Side-chain replacements in a nanobody directed at AhpF

A phenylalanine at the end of a helix was the one aromatic residue in the site studied here, on AhpF from Bacillota. Serine, glutamine and leucine side chains lay along the same helix, with loops close by. The target sequence, which may represent a single domain, was: MIQVTIPGKGTMTLKVLVLDYNGTLALDGKMFESVKDNLLQLSSFVEIHILTADTYGTVARQCKGLPVEVKVLESLDHTTEKADYLLQFNNQEIIAIGNGANDQLMLERAHLGIAVIGLEGASIQTLLSADLVVNRIEDAFGLLIVTQRLKATLRR

The starting binder was a nanobody (VHH) with the sequence: EVQLVESGGGVVQPGGSLRLSCAASGFIISNHGNYWYRQAAGIERELIASINRAGNTFYVDSVKGRFTISRDNSENTMYLQMNSLRAEDTGLYYCASLVFDDDDGYITYERYWGQGTLVTVSS

The two are predicted to dock like this:
């Protein structure tokens, strides 16, 4: 778990990390090497789930060697499907990270929603639904590894 | 001093079972991430199983249903129970830990490896 006490907001105890794949962890289907190392580190603290349409059939190969669960989205309505995936967990324990318009409901529903602008850009509606916005995926992971940054950003 | 020491490797027939052990010293095994890796000849080490601080486990598809990672906090030891062994399971098995220190929200970590224990599956 990741535990952080935020002045004026209380204590967050986070156990599940849910991640969009393309535009968030990967560009053009290829996961960044820095992301792989961060996911391995975070796997010591949280259960990690990657949600993807996997249009190109590459995500299993890219996640090889990582202790992550991959969910290939099956419905025509990915926005709803991503948000509904969170229902199996305790909402107050969920971190969600994404960039696209179909991440909007997922980030809104998660206890901690983080939007990543990244190289692909981010949906305005998704930015507005998040609790935090970062420029790069490495900065999102940095908030979770160096929790003093999370505390500083969210304190009242 | 942080150390990981594997044991329990050996020669086994196909369909057999082995239990690998990884004894930890210098840190409390249940406070960190713990991993089993496998290295076949001519191939890079591959992650096969992990257990996090919350006790959540992960397995690669090739070992799901056959291998079980666990730990015993009283013995400060991690285990890999390997059942229904196959020839392709032959290799050098390493335990590893990501040992972290949390200083007021500043997490630093270091990865430690055991020396490996050989598992050979042959008739």
């Amino acid at each position: 778990m990741i535990q952080v006490t935020i002045p004026g907001k209380g204590t967050m105890t986070l156990k599940v990390l849910v991640l969009d794949y393309n535009g968030t962890l990967a560009l053009d289907g290829k996961m960044f090497e820095s992301v792989k190392d961060n996911l391995l580190q975070l796997s010591s603290f949280v259960e990690i789930h990657i949600l993807t349409a996997d249009t190109y059939g590459t995500v299993a190969r890219q996640c090889k060697g990582l202790p992550v669960e991959v969910k290939v989205l099956e419905s025509l309505d990915h926005t709803t499907e991503k948000a509904d995936y969170l229902l199996q967990f305790n909402n107050q324990e969920i971190i969600a990270i994404g960039n696209g318009a179909n991440d909007q409901l997922m980030l809104e529903r998660a206890h901690l929603g983080i939007a990543v602008i990244g190289l692909e850009g981010a949906s305005i509606q998704t930015l507005l639904s998040a609790d935090l916005v970062v420029n790069r995926i490495e900065d999102a992971f940095g908030l979770l590894i160096v929790t003093q940054r999370l505390k500083a950003t969210l304190r009242r | 001093e942080v150390q990981l020491v594997e044991s329990g490797g050996g020669v086994v027939q196909p369909g057999g079972s082995l239990r690998l052990s990884c004894a930890a010293s210098g840190f409390i095994i249940s406070n960190h991430g713990n991993y089993w890796y496998r290295q076949a000849a001519g191939i890079e080490r591959e992650l096969i199983a992990s257990i996090n601080r919350a006790g959540n486990t992960f397995y690669v598809d090739s070992v799901k249903g056959r291998f079980t990672i666990s730990r015993d906090n009283s013995e400060n030891t991690m285990y890999l129970q390997m059942n229904s062994l196959r020839a392709e399971d032959t290799g050098l098995y390493y335990c590893a830990s990501l040992v972290f220190d949390d200083d007021d929200g500043y997490i630093t970590y270091e990865r430690y490896w055991g020396q490996g224990t050989l598992v050979t599956v042959s008739s």

All complex structures were predicted, and effects on binding were estimated from their modelled interfaces, not measured. Each design was built on and compared with the best sequence so far, termed the incumbent. Residues were numbered sequentially along each chain, not by an antibody scheme.

1. The first design changed tyrosine 106 to isoleucine in the binder's CDR3, where the aromatic ring had rested against target Val146 and Gln148. Predicted binding was essentially unchanged, and the starting sequence remained the incumbent. Ile106 only grazed Val146, and its neighbour Ile107 lost contact with target Ile145, which suggested that this packing contributed little.

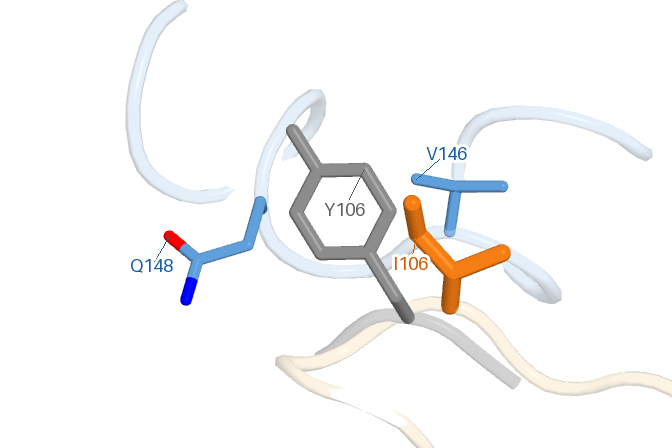
Tyrosine 106 (gray) to isoleucine (orange), with target Val146 and Gln148 in blue. Dashes in these pictures mark polar contacts in a single prediction; only those that persist from model to model count as bonds in the text.

2. In CDR2, phenylalanine 58 was changed to leucine. Its ring had covered Leu66 and Pro67 in a target loop. The design was predicted to bind more weakly and was set aside. Its contacts could not be modelled reliably, but since leucine is also hydrophobic, the broad, flat face of the ring may have been what suited this loop.

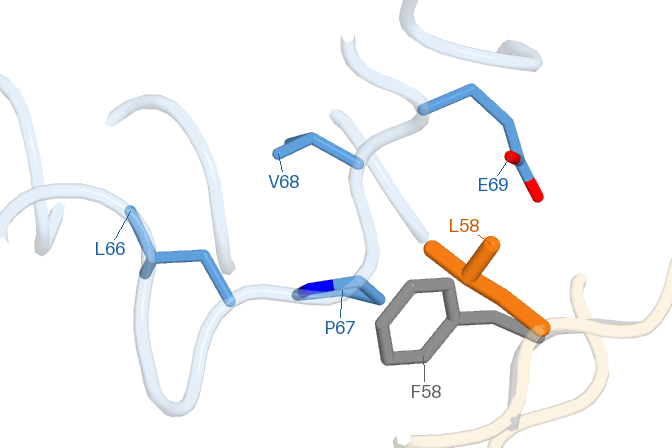
Phenylalanine 58 to leucine, overlaid on the incumbent's pose, with target Leu66, Pro67, Val68 and Glu69.

3. Serine 50 to isoleucine in CDR2 was combined with tyrosine 109 to aspartate in CDR3. Ser50 had brushed target Pro67, while Tyr109 had lain against target Gln41 and hydrogen-bonded to it. Predicted affinity decreased sharply, and neither replacement was kept. No dependable binding geometry emerged. Aspartate was probably too short to reproduce the tyrosine's contacts, although this design alone could not apportion the loss.

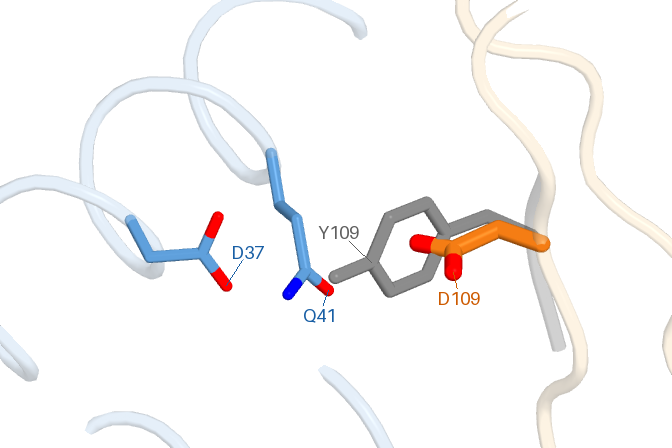
Tyrosine 109 to aspartate, overlaid on the incumbent's pose, with target Asp37 and Gln41.

4. Two CDR3 replacements came together, phenylalanine 100 to arginine and tyrosine 106 to arginine. Phe100 had met the target's Phe45, and Tyr106 its Val146 and Gln148. The pair was predicted to diminish binding greatly and was dropped. The modelled complex was uncertain. Exchanging a contact between aromatic rings for a charged side chain was a plausible cost, but neither arginine was examined alone.

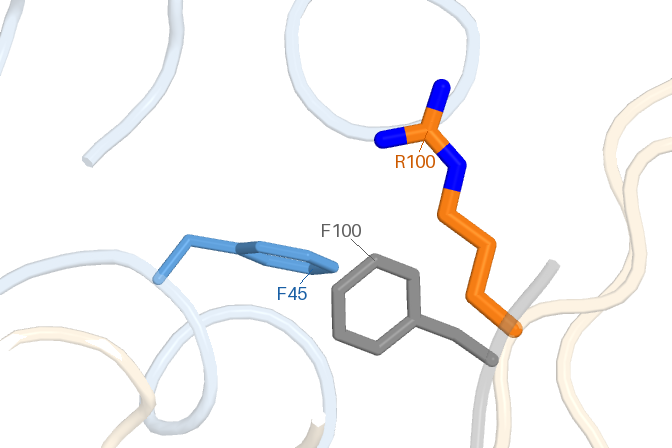
Phenylalanine 100 to arginine, beside target Phe45.

5. Serine 50 to glycine was paired with leucine 98 to glycine. The serine had made marginal contact with target Pro67, and Leu98, in CDR3, had sat against target Leu40. The predicted effect was strongly negative, so the incumbent stood. The binder could not be placed with confidence. Removing both side chains may have left a gap over Leu40 and made the backbone more flexible.

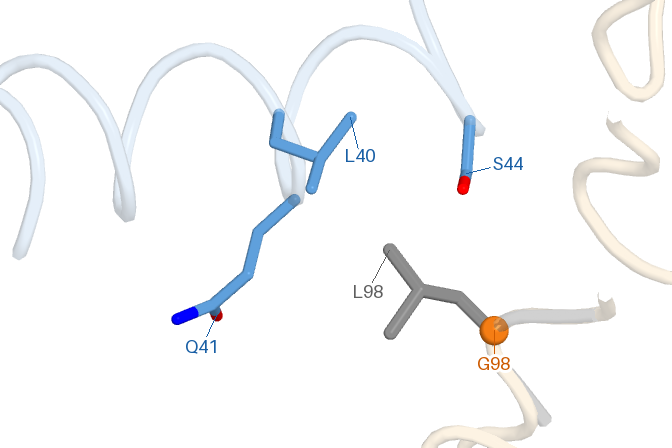
Leucine 98 to glycine, overlaid on the incumbent's pose, with target Leu40, Gln41 and Ser44.

6. Serine 50 to isoleucine was next made alone, at the edge of contact with target Pro67. This design was predicted to bind far more weakly and was discarded. Its geometry was unresolved, but a bulky, branched side chain may not have fitted the space left for serine. Because this replacement sufficed for a large loss, design 3 gave no separate evidence about binder Tyr109.

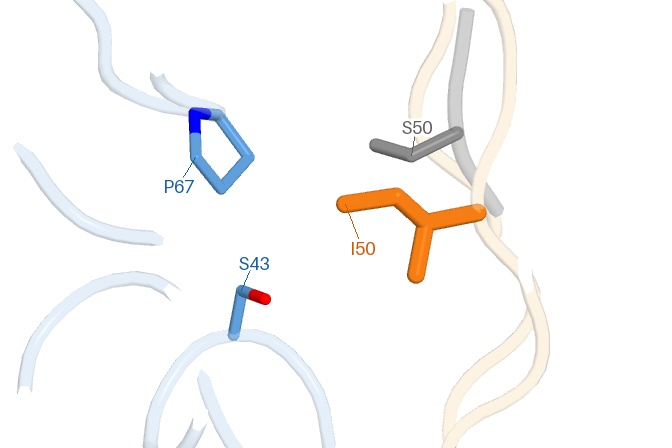
Serine 50 to isoleucine, with target Ser43 and Pro67.

7. In CDR1, glycine 33 was changed to asparagine. The glycine had just reached Ser44 on the target helix. Predicted binding was greatly reduced, and glycine was retained. No trustworthy contacts could be assigned. The absence of a side chain probably let the helix approach closely, which would make this position important despite its scant contact.

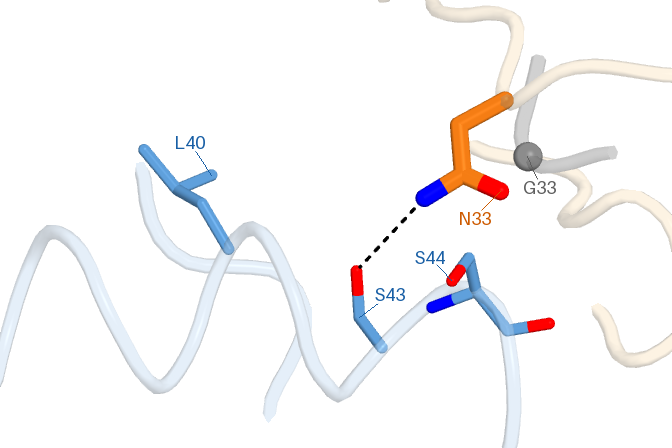
Glycine 33 to asparagine, with target Leu40, Ser43 and Ser44.

8. Glycine 33 to asparagine recurred alongside aspartate 104 to serine in CDR3. The original residues had lightly touched target Ser44 and Gln148, respectively. Predicted affinity decreased steeply, and the incumbent was unchanged. The complex was again poorly defined. Binder Asn33 could account for the result, and the second replacement did not rescue it.

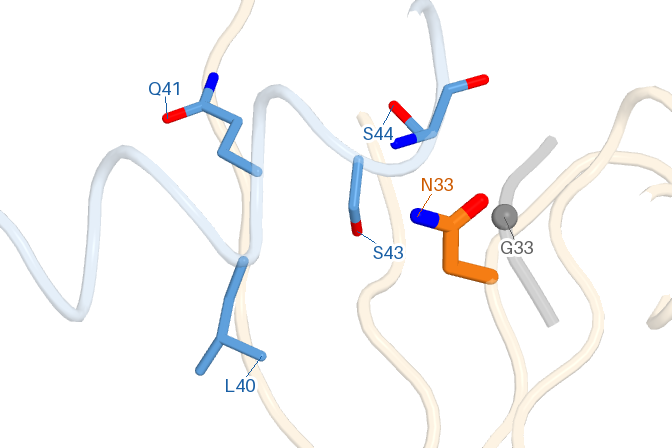
Glycine 33 to asparagine, with target Leu40, Gln41, Ser43 and Ser44.

9. Serine 50 to aspartate and phenylalanine 58 to proline were introduced together in CDR2. Ser50 had skimmed target Pro67, and Phe58 had lain across both that residue and Leu66. The combination was predicted to diminish binding severely and was not carried forward. With no reliable structure, the possible causes included a partly buried charge, loss of the aromatic ring and distortion of the backbone by proline.

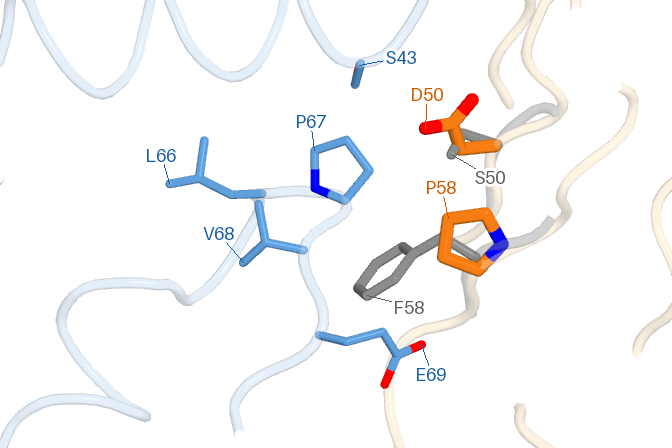
Phenylalanine 58 to proline and serine 50 to aspartate, overlaid on the incumbent's pose, with target Ser43 and Leu66 through Glu69.

10. Asparagine 52, a CDR2 residue in contact with target Ser44, was changed to aspartate. The design was predicted to bind much more weakly and was rejected. Its placement on the target was uncertain. The two side chains are almost identical in shape, so the likely cause was the added negative charge or the loss of the amide's ability to donate hydrogen bonds.

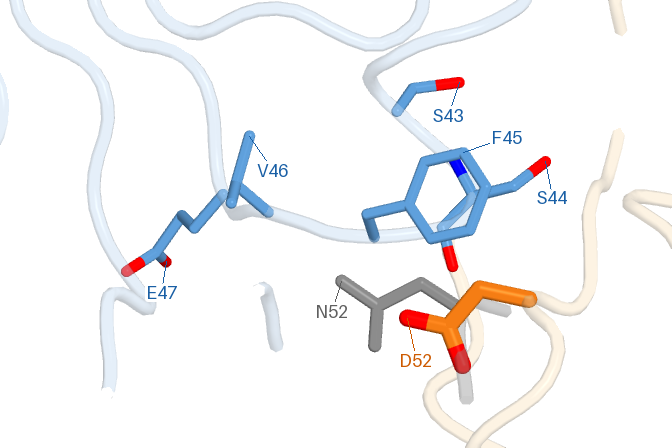
Asparagine 52 to aspartate, with target Ser43 through Glu47.

11. Arginine 53, also in CDR2, was changed to isoleucine. It had leaned on target Ser44 and Phe45, and its backbone had hydrogen-bonded to that of Ser44. Predicted binding was improved, and this design became the incumbent. Ile53 kept the same contacts, while binder Gly105 lost its backbone hydrogen bond to target Thr147 and binder Ile107 left Phe45. The contacts therefore did not explain the gain, though a compact, uncharged side chain may have been better suited to the end of the helix.

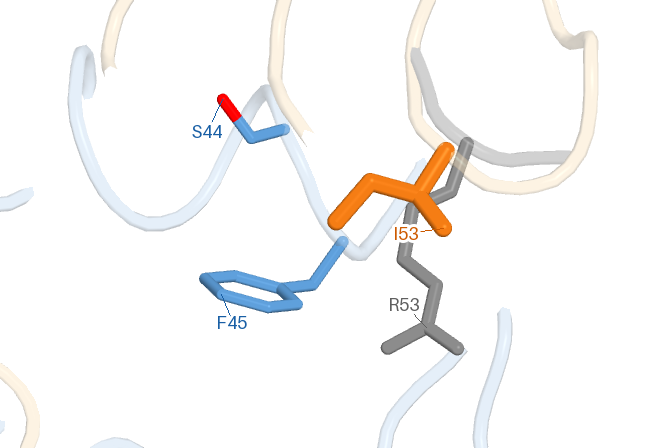
Arginine 53 to isoleucine, with target Ser44 and Phe45.

12. On the new incumbent, asparagine 52 to leucine was combined with glycine 105 to valine. Asn52 had rested on target Ser44, and Gly105, in CDR3, now made only glancing contact with target Val146. The predicted effect was large and negative, and both replacements were dropped. No credible arrangement was obtained. A need for the amide at binder position 52 would fit both this result and design 10, but valine could also have strained CDR3.

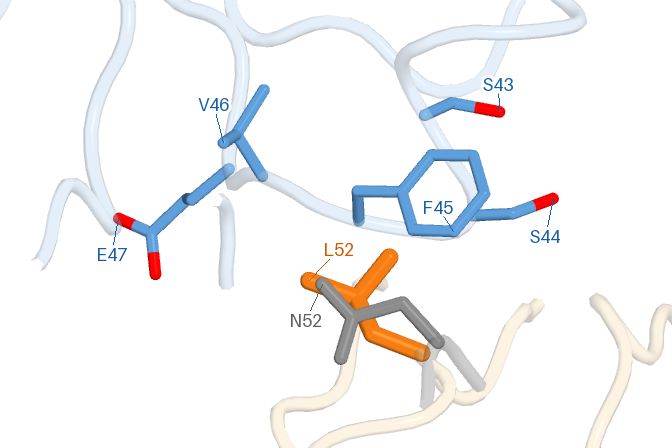
Asparagine 52 to leucine, with target Ser43 through Glu47.

13. Leucine 98, the CDR3 partner of target Leu40, was changed to glutamate. Predicted binding was drastically reduced, and leucine was kept. Although the new contacts could not be established, a carboxylate would probably pay heavily for shedding water against a nonpolar side chain. A need for hydrophobic bulk here was also consistent with design 5.

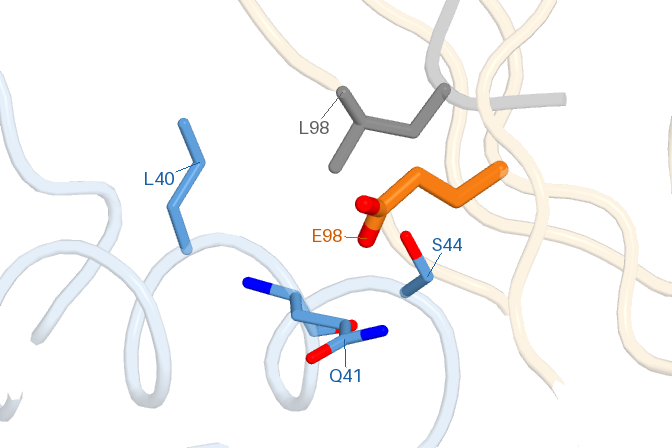
Leucine 98 to glutamate, with target Leu40, Gln41 and Ser44.

14. Isoleucine 53 was changed to threonine. The isoleucine had contacted target Ser44 and Phe45 and shared a backbone hydrogen bond with Ser44. This design was predicted to bind far more tightly and became the incumbent. Thr53 preserved that bond and the Phe45 contact, and added hydrogen bonds to the backbones of target Met1 and Ser44. Nearby, binder Asn52 reached Phe45, and binder Ala54 settled against target Met1 and Lys15. Threonine is branched like isoleucine but smaller and carries a hydroxyl, which probably let CDR2 sit closer and satisfy exposed backbone groups.

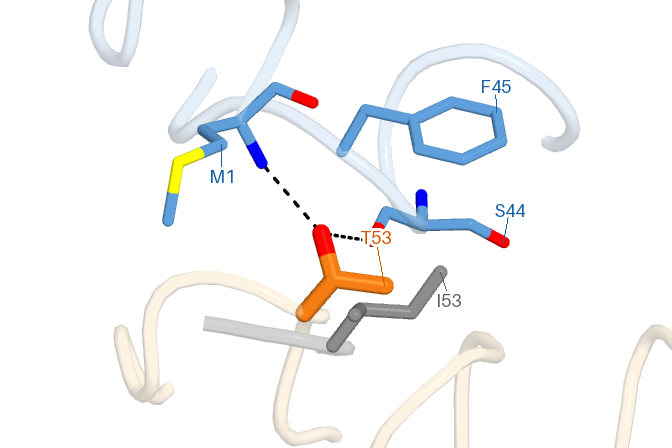
Isoleucine 53 to threonine, with target Met1, Ser44 and Phe45.

15. Asparagine 56 to glycine in CDR2 was paired with arginine 111 to methionine in CDR3. Asn56 had lain against target Glu47, and Arg111 had scarcely reached target Leu40. Predicted affinity increased, and both replacements were adopted. Gly56 retained only faint contact with Glu47, whereas Met111 fitted against Leu40 and binder Leu98 gained contact with target Gln41. Two starting interactions also returned: the hydrogen bond from binder Tyr35 to the Leu40 backbone, and the contact of binder Phe58 with target Leu66. Better nonpolar cover for Leu40 or a more relaxed CDR2 turn could have been responsible, as the replacements were not separated.

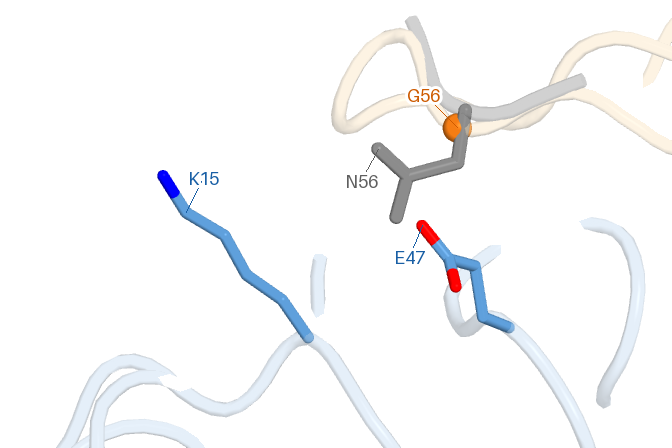
Asparagine 56 to glycine, with target Lys15 and Glu47.

Design 15 was the best overall and was predicted to bind far more tightly than the starting nanobody, with a confidently modelled interface. It carried Thr53, Gly56 and Met111, and its sequence was: EVQLVESGGGVVQPGGSLRLSCAASGFIISNHGNYWYRQAAGIERELIASINTAGGTFYVDSVKGRFTISRDNSENTMYLQMNSLRAEDTGLYYCASLVFDDDDGYITYEMYWGQGTLVTVSS

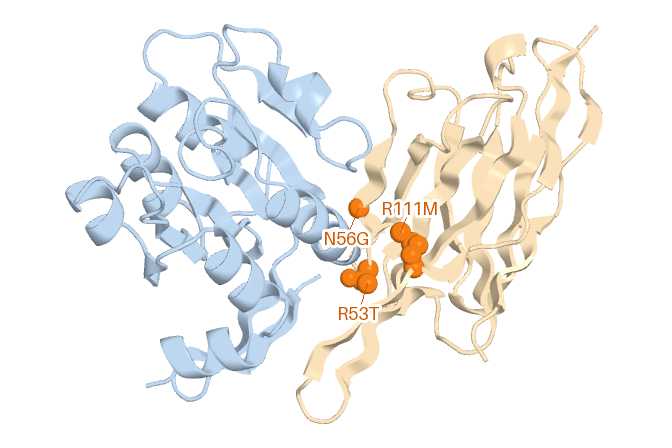
The final complex, with the target in pale blue, the binder in pale orange and the side chains that differ from the start as orange spheres.

Taken together, the predictions favored compact, neutral, hydrogen-bonding side chains around target Ser44 and Phase45's end of the helix. At binder position 53, threonine was preferred to isoleucine, and isoleucine to arginine. Binder Asn52 hydrogen-bonded to the backbone of target Val46 in the final model, and even the similarly shaped aspartate had been a poor substitute. On either side, the predictions favored hydrophobic cover: an aromatic ring at binder position 58 over target Leu66 and Pro67, and leucine at position 98 against target Leu40. Binder Met111 extended that cover, although its benefit was seen only together with Gly56.

Other binder positions were supported by modelled contacts but were never varied alone. Tyr35 hydrogen-bonded to target Leu40, Ser43 and Ser44, and Tyr109 to target Asp37 and Gln41. Phe100 lay against target Phe45, and framework Lys64 formed a salt bridge with target Glu69. The predictions tolerated isoleucine at binder position 106, but argued against added bulk at positions 33 and 50, negative charge at 52 and 98, and loss of the ring at 58.